# Designing an antibody Fv against a Bacillales thioesterase

The site on this Bacillales thioesterase poses a problem of mixed chemistry. Its strands and loops present acids, bases, amides and exposed backbone, with hydrophobic side chains scattered among them. A binder gains by covering nonpolar surface, but it also strips water from nearby polar groups, and that is costly unless they find new partners.

Every effect on binding described here, like every structure, is computed rather than measured.

Target sequence: MEDVLEIVVRSTEIDVNGHVNNAKYLEYLEWGREGWYEKADLPYDKFLNMGIQTVTVNININYRKECRQNDQLSIITRPEKVGRNSYVLLQEIFNQHGVKCADALITCVAMDAETRKSREVPDELRALFN

Starting Fv: VH: EVQLVQSGAEVKKPGESLKISCKGSGYTSTLYAIGWVRQMPGKGLEWMGIILVQYGNAYYSPSFQGQVTISADKSITTAYLQWSSLKASDTAMYYCARQDLTSDAGFEHWGQGTLVTVSS VL: DIVMTQTPLSSPVTLGQPASISCRSSQSLTDFFGNVSLYWLQQRPGQPPRLLIYEASNRLSGVPDRFSGSGAGTDFTLKISRVEAEDVGVYYCMQSLQETITFGGGTKVEIK

Predicted structure:
Amino acid sequence: MEDVLEIVVRSTEIDVNGHVNNAKYLEYLEWGREGWYEKADLPYDKFLNMGIQTVTVNININYRKECRQNDQLSIITRPEKVGRNSYVLLQEIFNQHGVKCADALITCVAMDAETRKSREVPDELRALFN
Amino acid sequence: EVQLVQSGAEVKKPGESLKISCKGSGYTSTLYAIGWVRQMPGKGLEWMGIILVQYGNAYYSPSFQGQVTISADKSITTAYLQWSSLKASDTAMYYCARQDLTSDAGFEHWGQGTLVTVSS
Amino acid sequence: DIVMTQTPLSSPVTLGQPASISCRSSQSLTDFFGNVSLYWLQQRPGQPPRLLIYEASNRLSGVPDRFSGSGAGTDFTLKISRVEAEDVGVYYCMQSLQETITFGGGTKVEIK
């Protein structure tokens, strides 16, 4: 299952050079993941009620093309692979011309909220992966 | 081989609606975009907009925002360009073009064009 | 919008001789990462546009090596080293840097 978040780059997201700051790309990706979890019916509160937290432990991002004010971006989030206690999401950012501006592999770990130890990825989340 | 086949020529009157199509074949990936370009008789090329077919989101040139609708049916690899109320100034050749979203090469494949004639 | 200005408007060329087409943009097409958002299209008489060159200088697979693109910033050139009869048509430059894609006005190449 995949999700698309659409945004417009605003003036508050632009650095002194007129470009989207590299840290802002990570915020766009975070917003995209929030939308993906919501579409999957796995919002943070549902995980918390199950005694589970998901933690991002690694982001490998490539910055390919510059994003500028008023660009219309598509933030794509989809499952890449799942292991015993961890999973990987693939995220991509395309602009309004279909140009890929960034791509990233996001590694996450399932954690037991009480013990604070890693645990098996819950079946509800695992089912979203091929 | 990737191919784009557009629907046939149309003759319409002002105020009528119209939906033209761009059907693709030979695709090896579902990650592509379809863009639309207008060419008025004897004139150059004008960008209208694009749709990311897998996701269904479309982006429009400001000149065409609110004037046309770009849509797609990914199950039959077909994109559409639609007017709710045609004007005589919409008389033009309309091309679709495909961009592989996994490539940096841009719009490598083009349809044969659909001639739209709007006259009273 | 970025204005793309092409010269000449018409380029009659003797078969086998070179042709050179210029495109100037109203602002730099080079981004912070060094990418150049400039493309060249060919439109033969009665045919749809065809992509020749992407990112100013990269020839698309299947495009003859007599076509070459060069330039950066605001000034770009498409060269045909030896014009053949099949090269007759209109050539457009195109930018995809900002807001909306815009095209140059076109340059007609014809055999004299």

HC and LC mark the binder's heavy and light chains. Numbering is sequential along each chain and follows no antibody scheme. Each step makes substitutions in the working design, meaning the best design so far, and is judged against it.

## Step 1: LC F32R + LC S96Q

LC F32R + LC S96Q is predicted to be a large regression from the starting design. Beforehand, LC F32 in CDR-L1 rests against target H19 and hydrogen-bonds through its backbone to target E66, while LC S96 in CDR-L3 touches target H97. The variant has no reliably modelled pose, so its contacts are unknown. Either longer side chain might fit poorly, but their effects cannot be separated. Neither is kept.

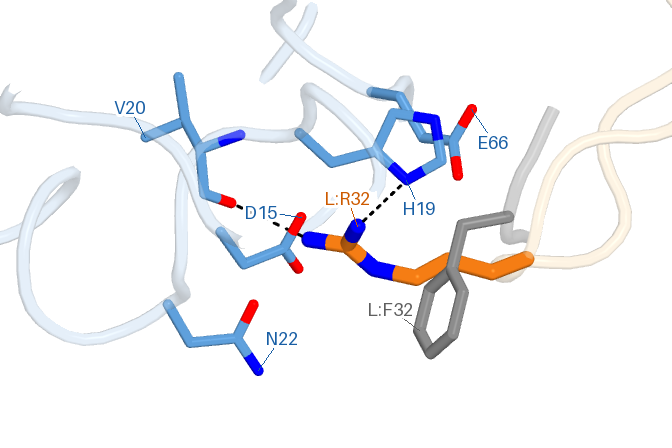
LC F32R near target H19, N22 and E66, with the old side chain gray, the new one orange and target residues blue. These views use one predicted model apiece and draw its polar contacts as dashes; the text counts only contacts that most of the models share.

## Step 2: HC L31I + HC Y55L

With HC L31I + HC Y55L, the binder is expected to bind much less readily. HC L31 in CDR-H1 only grazes target R78. HC Y55 in CDR-H2 is far more engaged, lying across target E2, V4 and I76 and hydrogen-bonding to R78. The variant cannot be placed with confidence. Loss of the broad ring is a plausible cause, though the pair does not isolate it, and both substitutions are dropped.

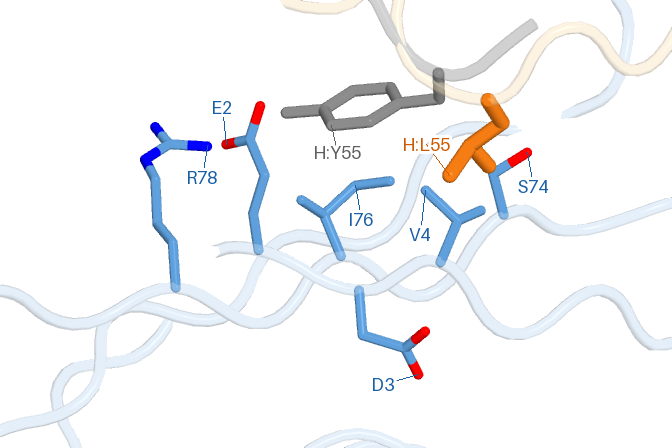
HC Y55L laid onto the earlier design's pose, near target E2, V4, I76 and R78.

## Step 3: HC Y55F + HC Y59N

HC Y55F + HC Y59N sends predicted binding sharply down. HC Y59, also in CDR-H2, lies against target Q72 and Q96 and hydrogen-bonds to S74. Asparagine there is shorter and has no ring, while phenylalanine at HC 55 lacks only the hydroxyl. No dependable pose shows which loss matters, and the working design stands.

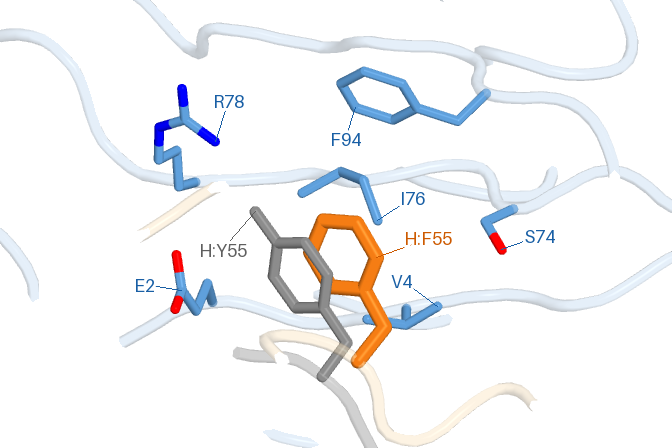
HC Y55F superimposed on the earlier design's pose, beside target E2, V4, I76 and R78.

## Step 4: HC Y59R

HC Y59R strongly disfavors binding in the model and is rejected. Arginine can donate hydrogen bonds, but it puts a flexible, charged chain where a rigid ring meets target Q72 and Q96. The variant's pose is uncertain, so a poor match of shape or charge remains an inference.

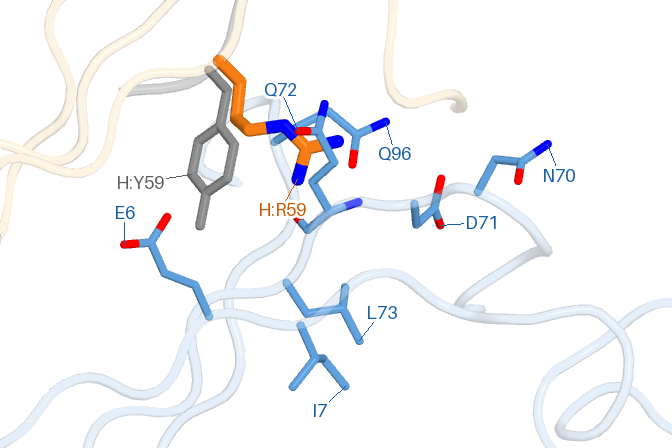
HC Y59R laid onto the earlier design's pose, near target E6, Q72 and Q96.

## Step 5: HC Y55F

Once HC Y55F is introduced alone, predicted binding is neither appreciably tighter nor weaker. Phenylalanine still covers target E2, V4 and I76 but gives up the hydrogen bond to R78, which therefore seems to add little. This also points to HC Y59N as the likely source of the loss in step 3. The working design retains tyrosine.

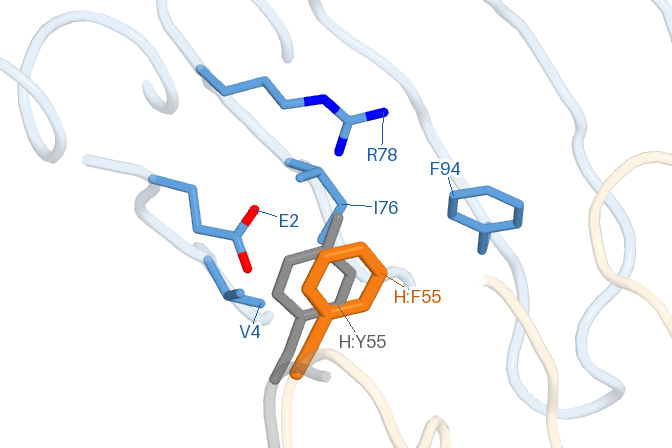
HC Y55F among target E2, V4, I76 and R78.

## Step 6: HC Y59Q

HC Y59Q is a large computed setback from the working design and is set aside. Glutamine could in principle replace tyrosine's hydrogen bond to target S74, yet no trustworthy pose emerges. Together with asparagine and arginine, it suggests that hydrogen-bonding ability is insufficient without tyrosine's shape and reach.

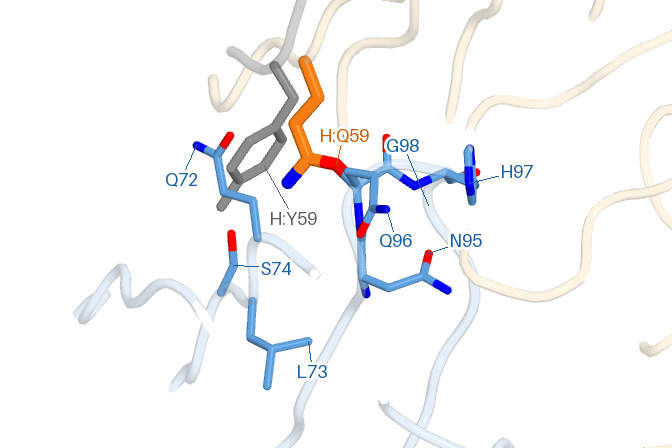
HC Y59Q near target Q72, S74 and Q96.

## Step 7: HC Y55R

Carrying HC Y55R, the binder is predicted to engage the target far less readily. A positive charge might seem suited to target E2, but the original ring also covers target V4 and I76 and sits beside R78. The new contacts cannot be assigned. Since phenylalanine is tolerated, an aromatic face probably suits this mixed patch better than a charge does. Tyrosine stays.

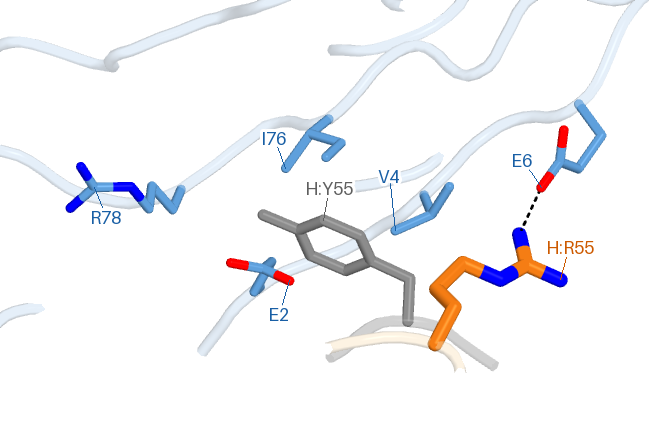
HC Y55R beside target E2, V4, I76 and R78.

## Step 8: LC T30D + LC D31N

LC T30D + LC D31N brings computed binding steeply down. In CDR-L1, LC T30 scarcely reaches target R68, while LC D31 sits against target E66 and hydrogen-bonds to its backbone despite their like charges. Moving the acid along by one position might be expected to ease that repulsion, but the variant lacks a credible pose. The contacts do not explain the loss, and the pair is discarded.

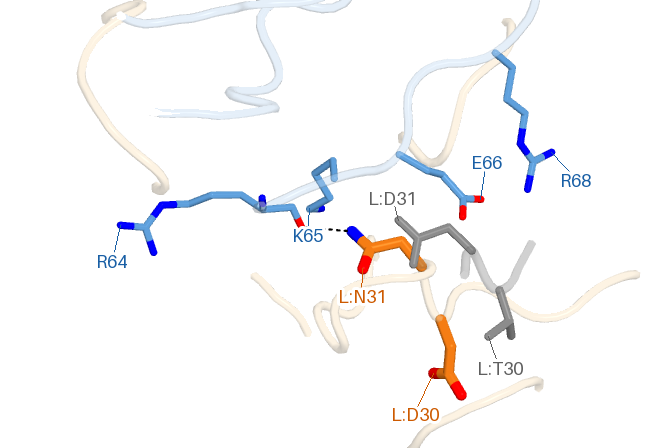
LC T30D + LC D31N alongside target R64, K65, E66 and R68.

## Step 9: LC F32N + LC S96N

LC F32N + LC S96N is predicted to favor binding. LC N32 preserves the contact with target H19 and the backbone hydrogen bond to E66, and adds a hydrogen bond to H19 and packing against E66. LC N96 touches target H97, as serine does. Elsewhere, HC Q99 in CDR-H3 gains a hydrogen bond to the backbone of target H97.

A compact amide may suit the polar surroundings of LC 32, although neither substitution can take sole credit. Both enter the working design.

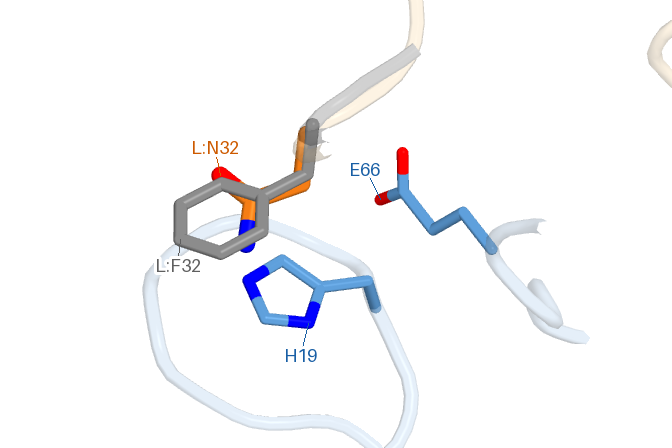
LC F32N with target H19 and E66.

## Step 10: LC Q98G

Once LC Q98G is introduced, the Fv becomes a tighter binder in the model. Going into this step, LC Q98 leans on target R68 but lacks the backbone hydrogen bond to target H97 seen at the start. Glycine gives up the packing and restores that bond, and LC Q27 now hydrogen-bonds to target R68. Removing the side chain may let CDR-L3 settle while making room for a neighbor. Glycine is carried forward.

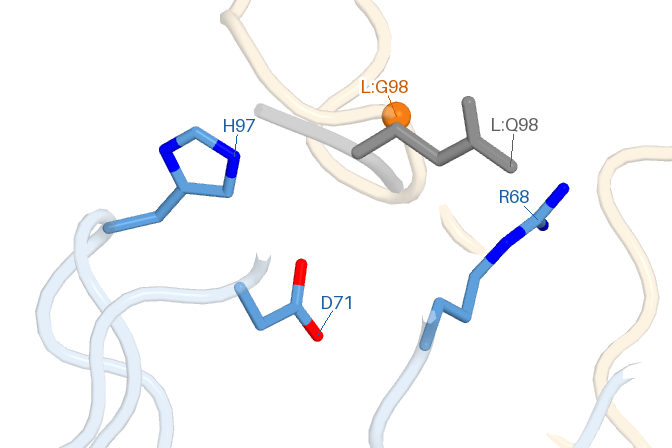
LC Q98G near target R68, D71 and H97.

## Step 11: HC Y59Q + LC N35Q

HC Y59Q + LC N35Q marks a large predicted regression. HC Q59 still touches target Q96 but loses tyrosine's contact with Q72 and its current hydrogen bonds to E6 and S74. LC Q35 stays against target K65 but loses asparagine's hydrogen bond to the backbone of R64. Step 6 suggests that the HC substitution could suffice for the loss, so the cost of the longer LC amide is unresolved. Neither is adopted.

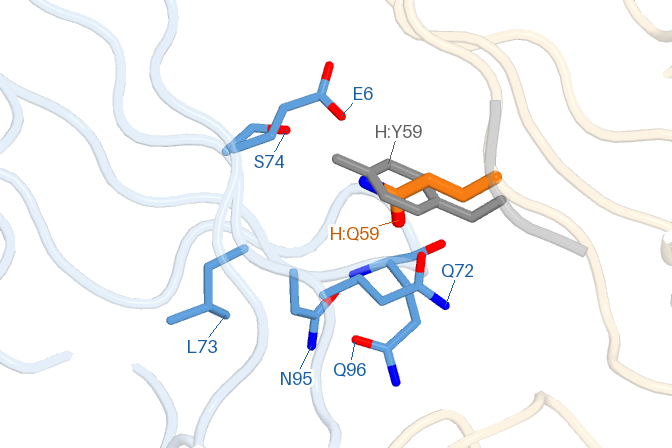
HC Y59Q beside target E6, Q72, S74 and Q96.

## Step 12: HC N57V

With HC N57V, the binder is expected to bind more readily. This CDR-H2 position keeps its contact with target E6 and loses its hydrogen bond to S74, so the contacts alone do not explain the gain. Possibly that bond fails to repay the cost of dehydrating the amide, whereas valine is easily buried beside the target's strands. Valine joins the working design.

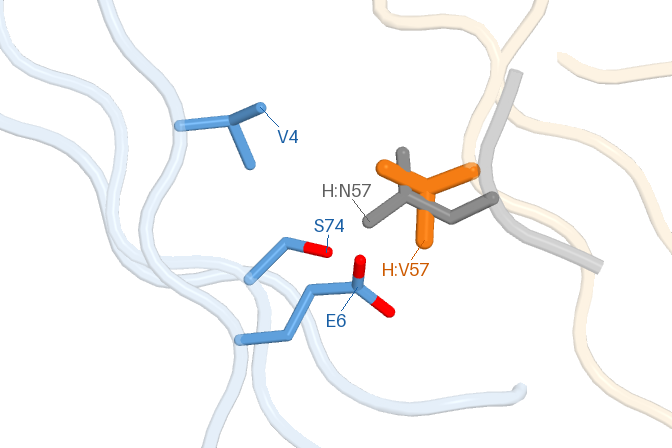
HC N57V next to target V4, E6 and S74.

## Step 13: HC L101I + LC F33D

HC L101I + LC F33D takes modelled binding far below the working design. In CDR-H3, isoleucine keeps leucine's contact with target F94 but loses G98, and HC L52 now meets target F94. LC D33 abandons the ring's packing against target Y63, K65 and E66 and brings negative charge close to E66.

Neighbors suffer too: LC D31 and LC N35 lose their hydrogen bonds to the target backbone, and LC N35 leaves target K65. This suggests that repulsion and lost packing unsettle CDR-L1, though the HC substitution may contribute. Both are dropped.

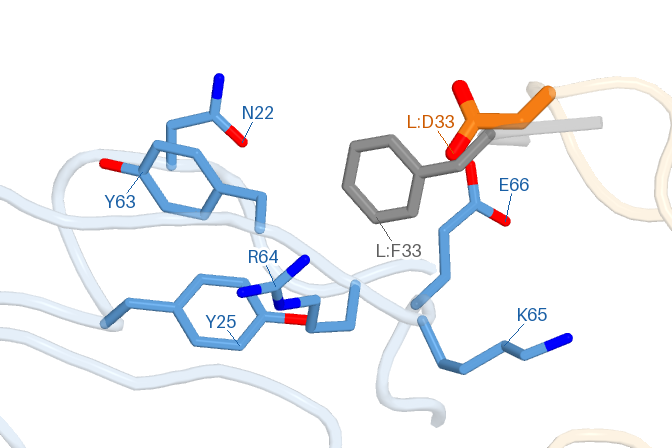
LC F33D near target Y63, R64, K65 and E66.

## Step 14: HC Y59V + LC N32L

HC Y59V + LC N32L is computed to disfavor binding strongly. Valine retains contact with target Q96 but loses Q72 and the hydrogen bond to S74. LC L32 touches target H19 and bonds through its backbone to E66, just like LC N32, whose hydrogen bond to H19 is already absent in the working design. The lost contacts implicate HC 59 without clearing the leucine. Neither is kept.

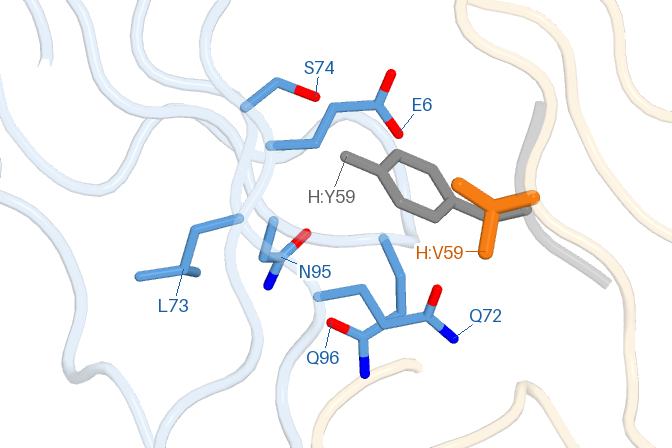
HC Y59V among target Q72, S74 and Q96.

## Step 15: HC L52W + LC E99S

Once HC L52W + LC E99S is introduced, the Fv is predicted to be a much weaker binder. HC L52 only skims the target, whereas tryptophan presses against target S74, I76 and F94. LC S99 keeps the backbone hydrogen bonds to target Q96 and H97 but loses glutamate's packing and hydrogen bond with N70.

Hydrogen bonds also vanish from HC Q54 to target E2, HC Y55 to target R78 and HC Q99 to the target H97 backbone, although HC Y55 gains one to target E2. The bulky ring may displace its neighbors, the glutamate may be missed, or both. The working design is unchanged.

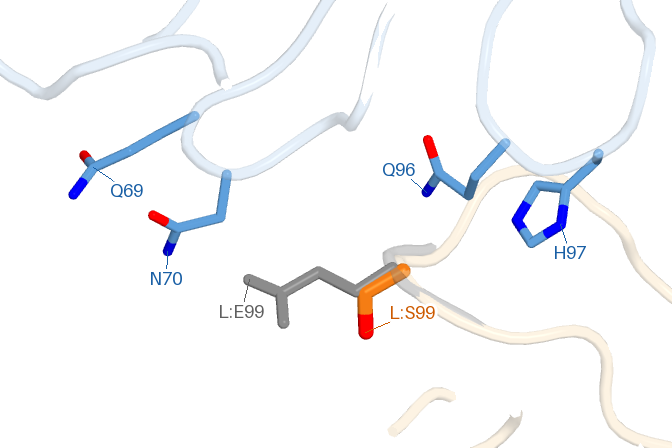
LC E99S near target N70, Q96 and H97.

## Step 16: HC L31D + HC Q99K

HC L31D + HC Q99K is a predicted improvement on the working design. HC 31 goes from brushing target R78 to making no steady contact. HC K99 keeps the hydrogen bond to the backbone of target G98 and adds packing there, while losing the bond to H97. A better fit of lysine, or longer-range attraction between aspartate and target R78, could contribute, but neither is isolated. Both substitutions are retained.

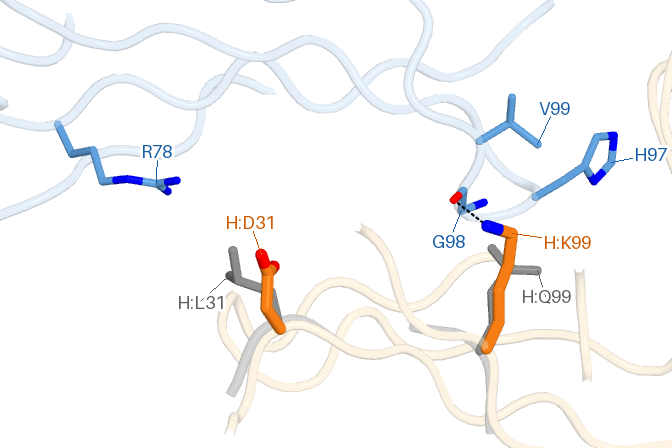
HC L31D + HC Q99K with target R78, H97 and G98.

## The resulting design

The best design overall comes from step 16 and carries HC L31D + HC N57V + HC Q99K + LC F32N + LC S96N + LC Q98G. Its predicted binding is far better than that of the start, and its interface is modelled with confidence.

Final Fv: VH: EVQLVQSGAEVKKPGESLKISCKGSGYTSTDYAIGWVRQMPGKGLEWMGIILVQYGVAYYSPSFQGQVTISADKSITTAYLQWSSLKASDTAMYYCARKDLTSDAGFEHWGQGTLVTVSS VL: DIVMTQTPLSSPVTLGQPASISCRSSQSLTDNFGNVSLYWLQQRPGQPPRLLIYEASNRLSGVPDRFSGSGAGTDFTLKISRVEAEDVGVYYCMQNLGETITFGGGTKVEIK

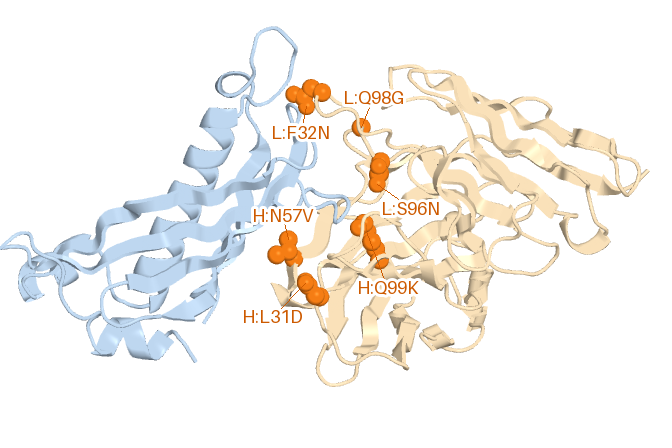
The whole final complex, with the target pale blue, the binder pale orange and side chains that differ from the start as orange spheres.

## What this target wants from a binder

The predictions favor aromatic side chains in CDR-H2. At HC 59 they prefer tyrosine, against target Q72, S74 and Q96, to every replacement tried. HC 55 accepts tyrosine or phenylalanine over target E2, V4 and I76. Between them, HC 57 does better with valine than asparagine. In CDR-H3, HC L101 covers target F94 and G98, and HC K99, favored together with HC D31, bonds to the target G98 backbone.

On the light chain, the favored design keeps a ring at LC 33 against target Y63, K65 and E66, flanked by LC D31 and LC N35, whose short polar side chains suit the exposed target backbone. Asparagines at LC 32 and LC 96 are favored as a pair, and glycine at LC 98 on its own. Acids complete the modelled interface: LC E55 and HC D104 form salt bridges with target K65, and LC E99 hydrogen-bonds to target N70.

The predictions argue most directly against arginine at HC 55 and arginine or glutamine at HC 59. Paired substitutions give less certain warnings against an acid at LC 33, shifting the acid from LC 31 to LC 30, long side chains at LC 32 and LC 96, and bulk at HC 52 combined with a shortened LC 99. Overall, they favor preserving the aromatic packing at HC 55, HC 59 and LC 33, along with the nearby bonds to the target backbone, over keeping every side-chain hydrogen bond.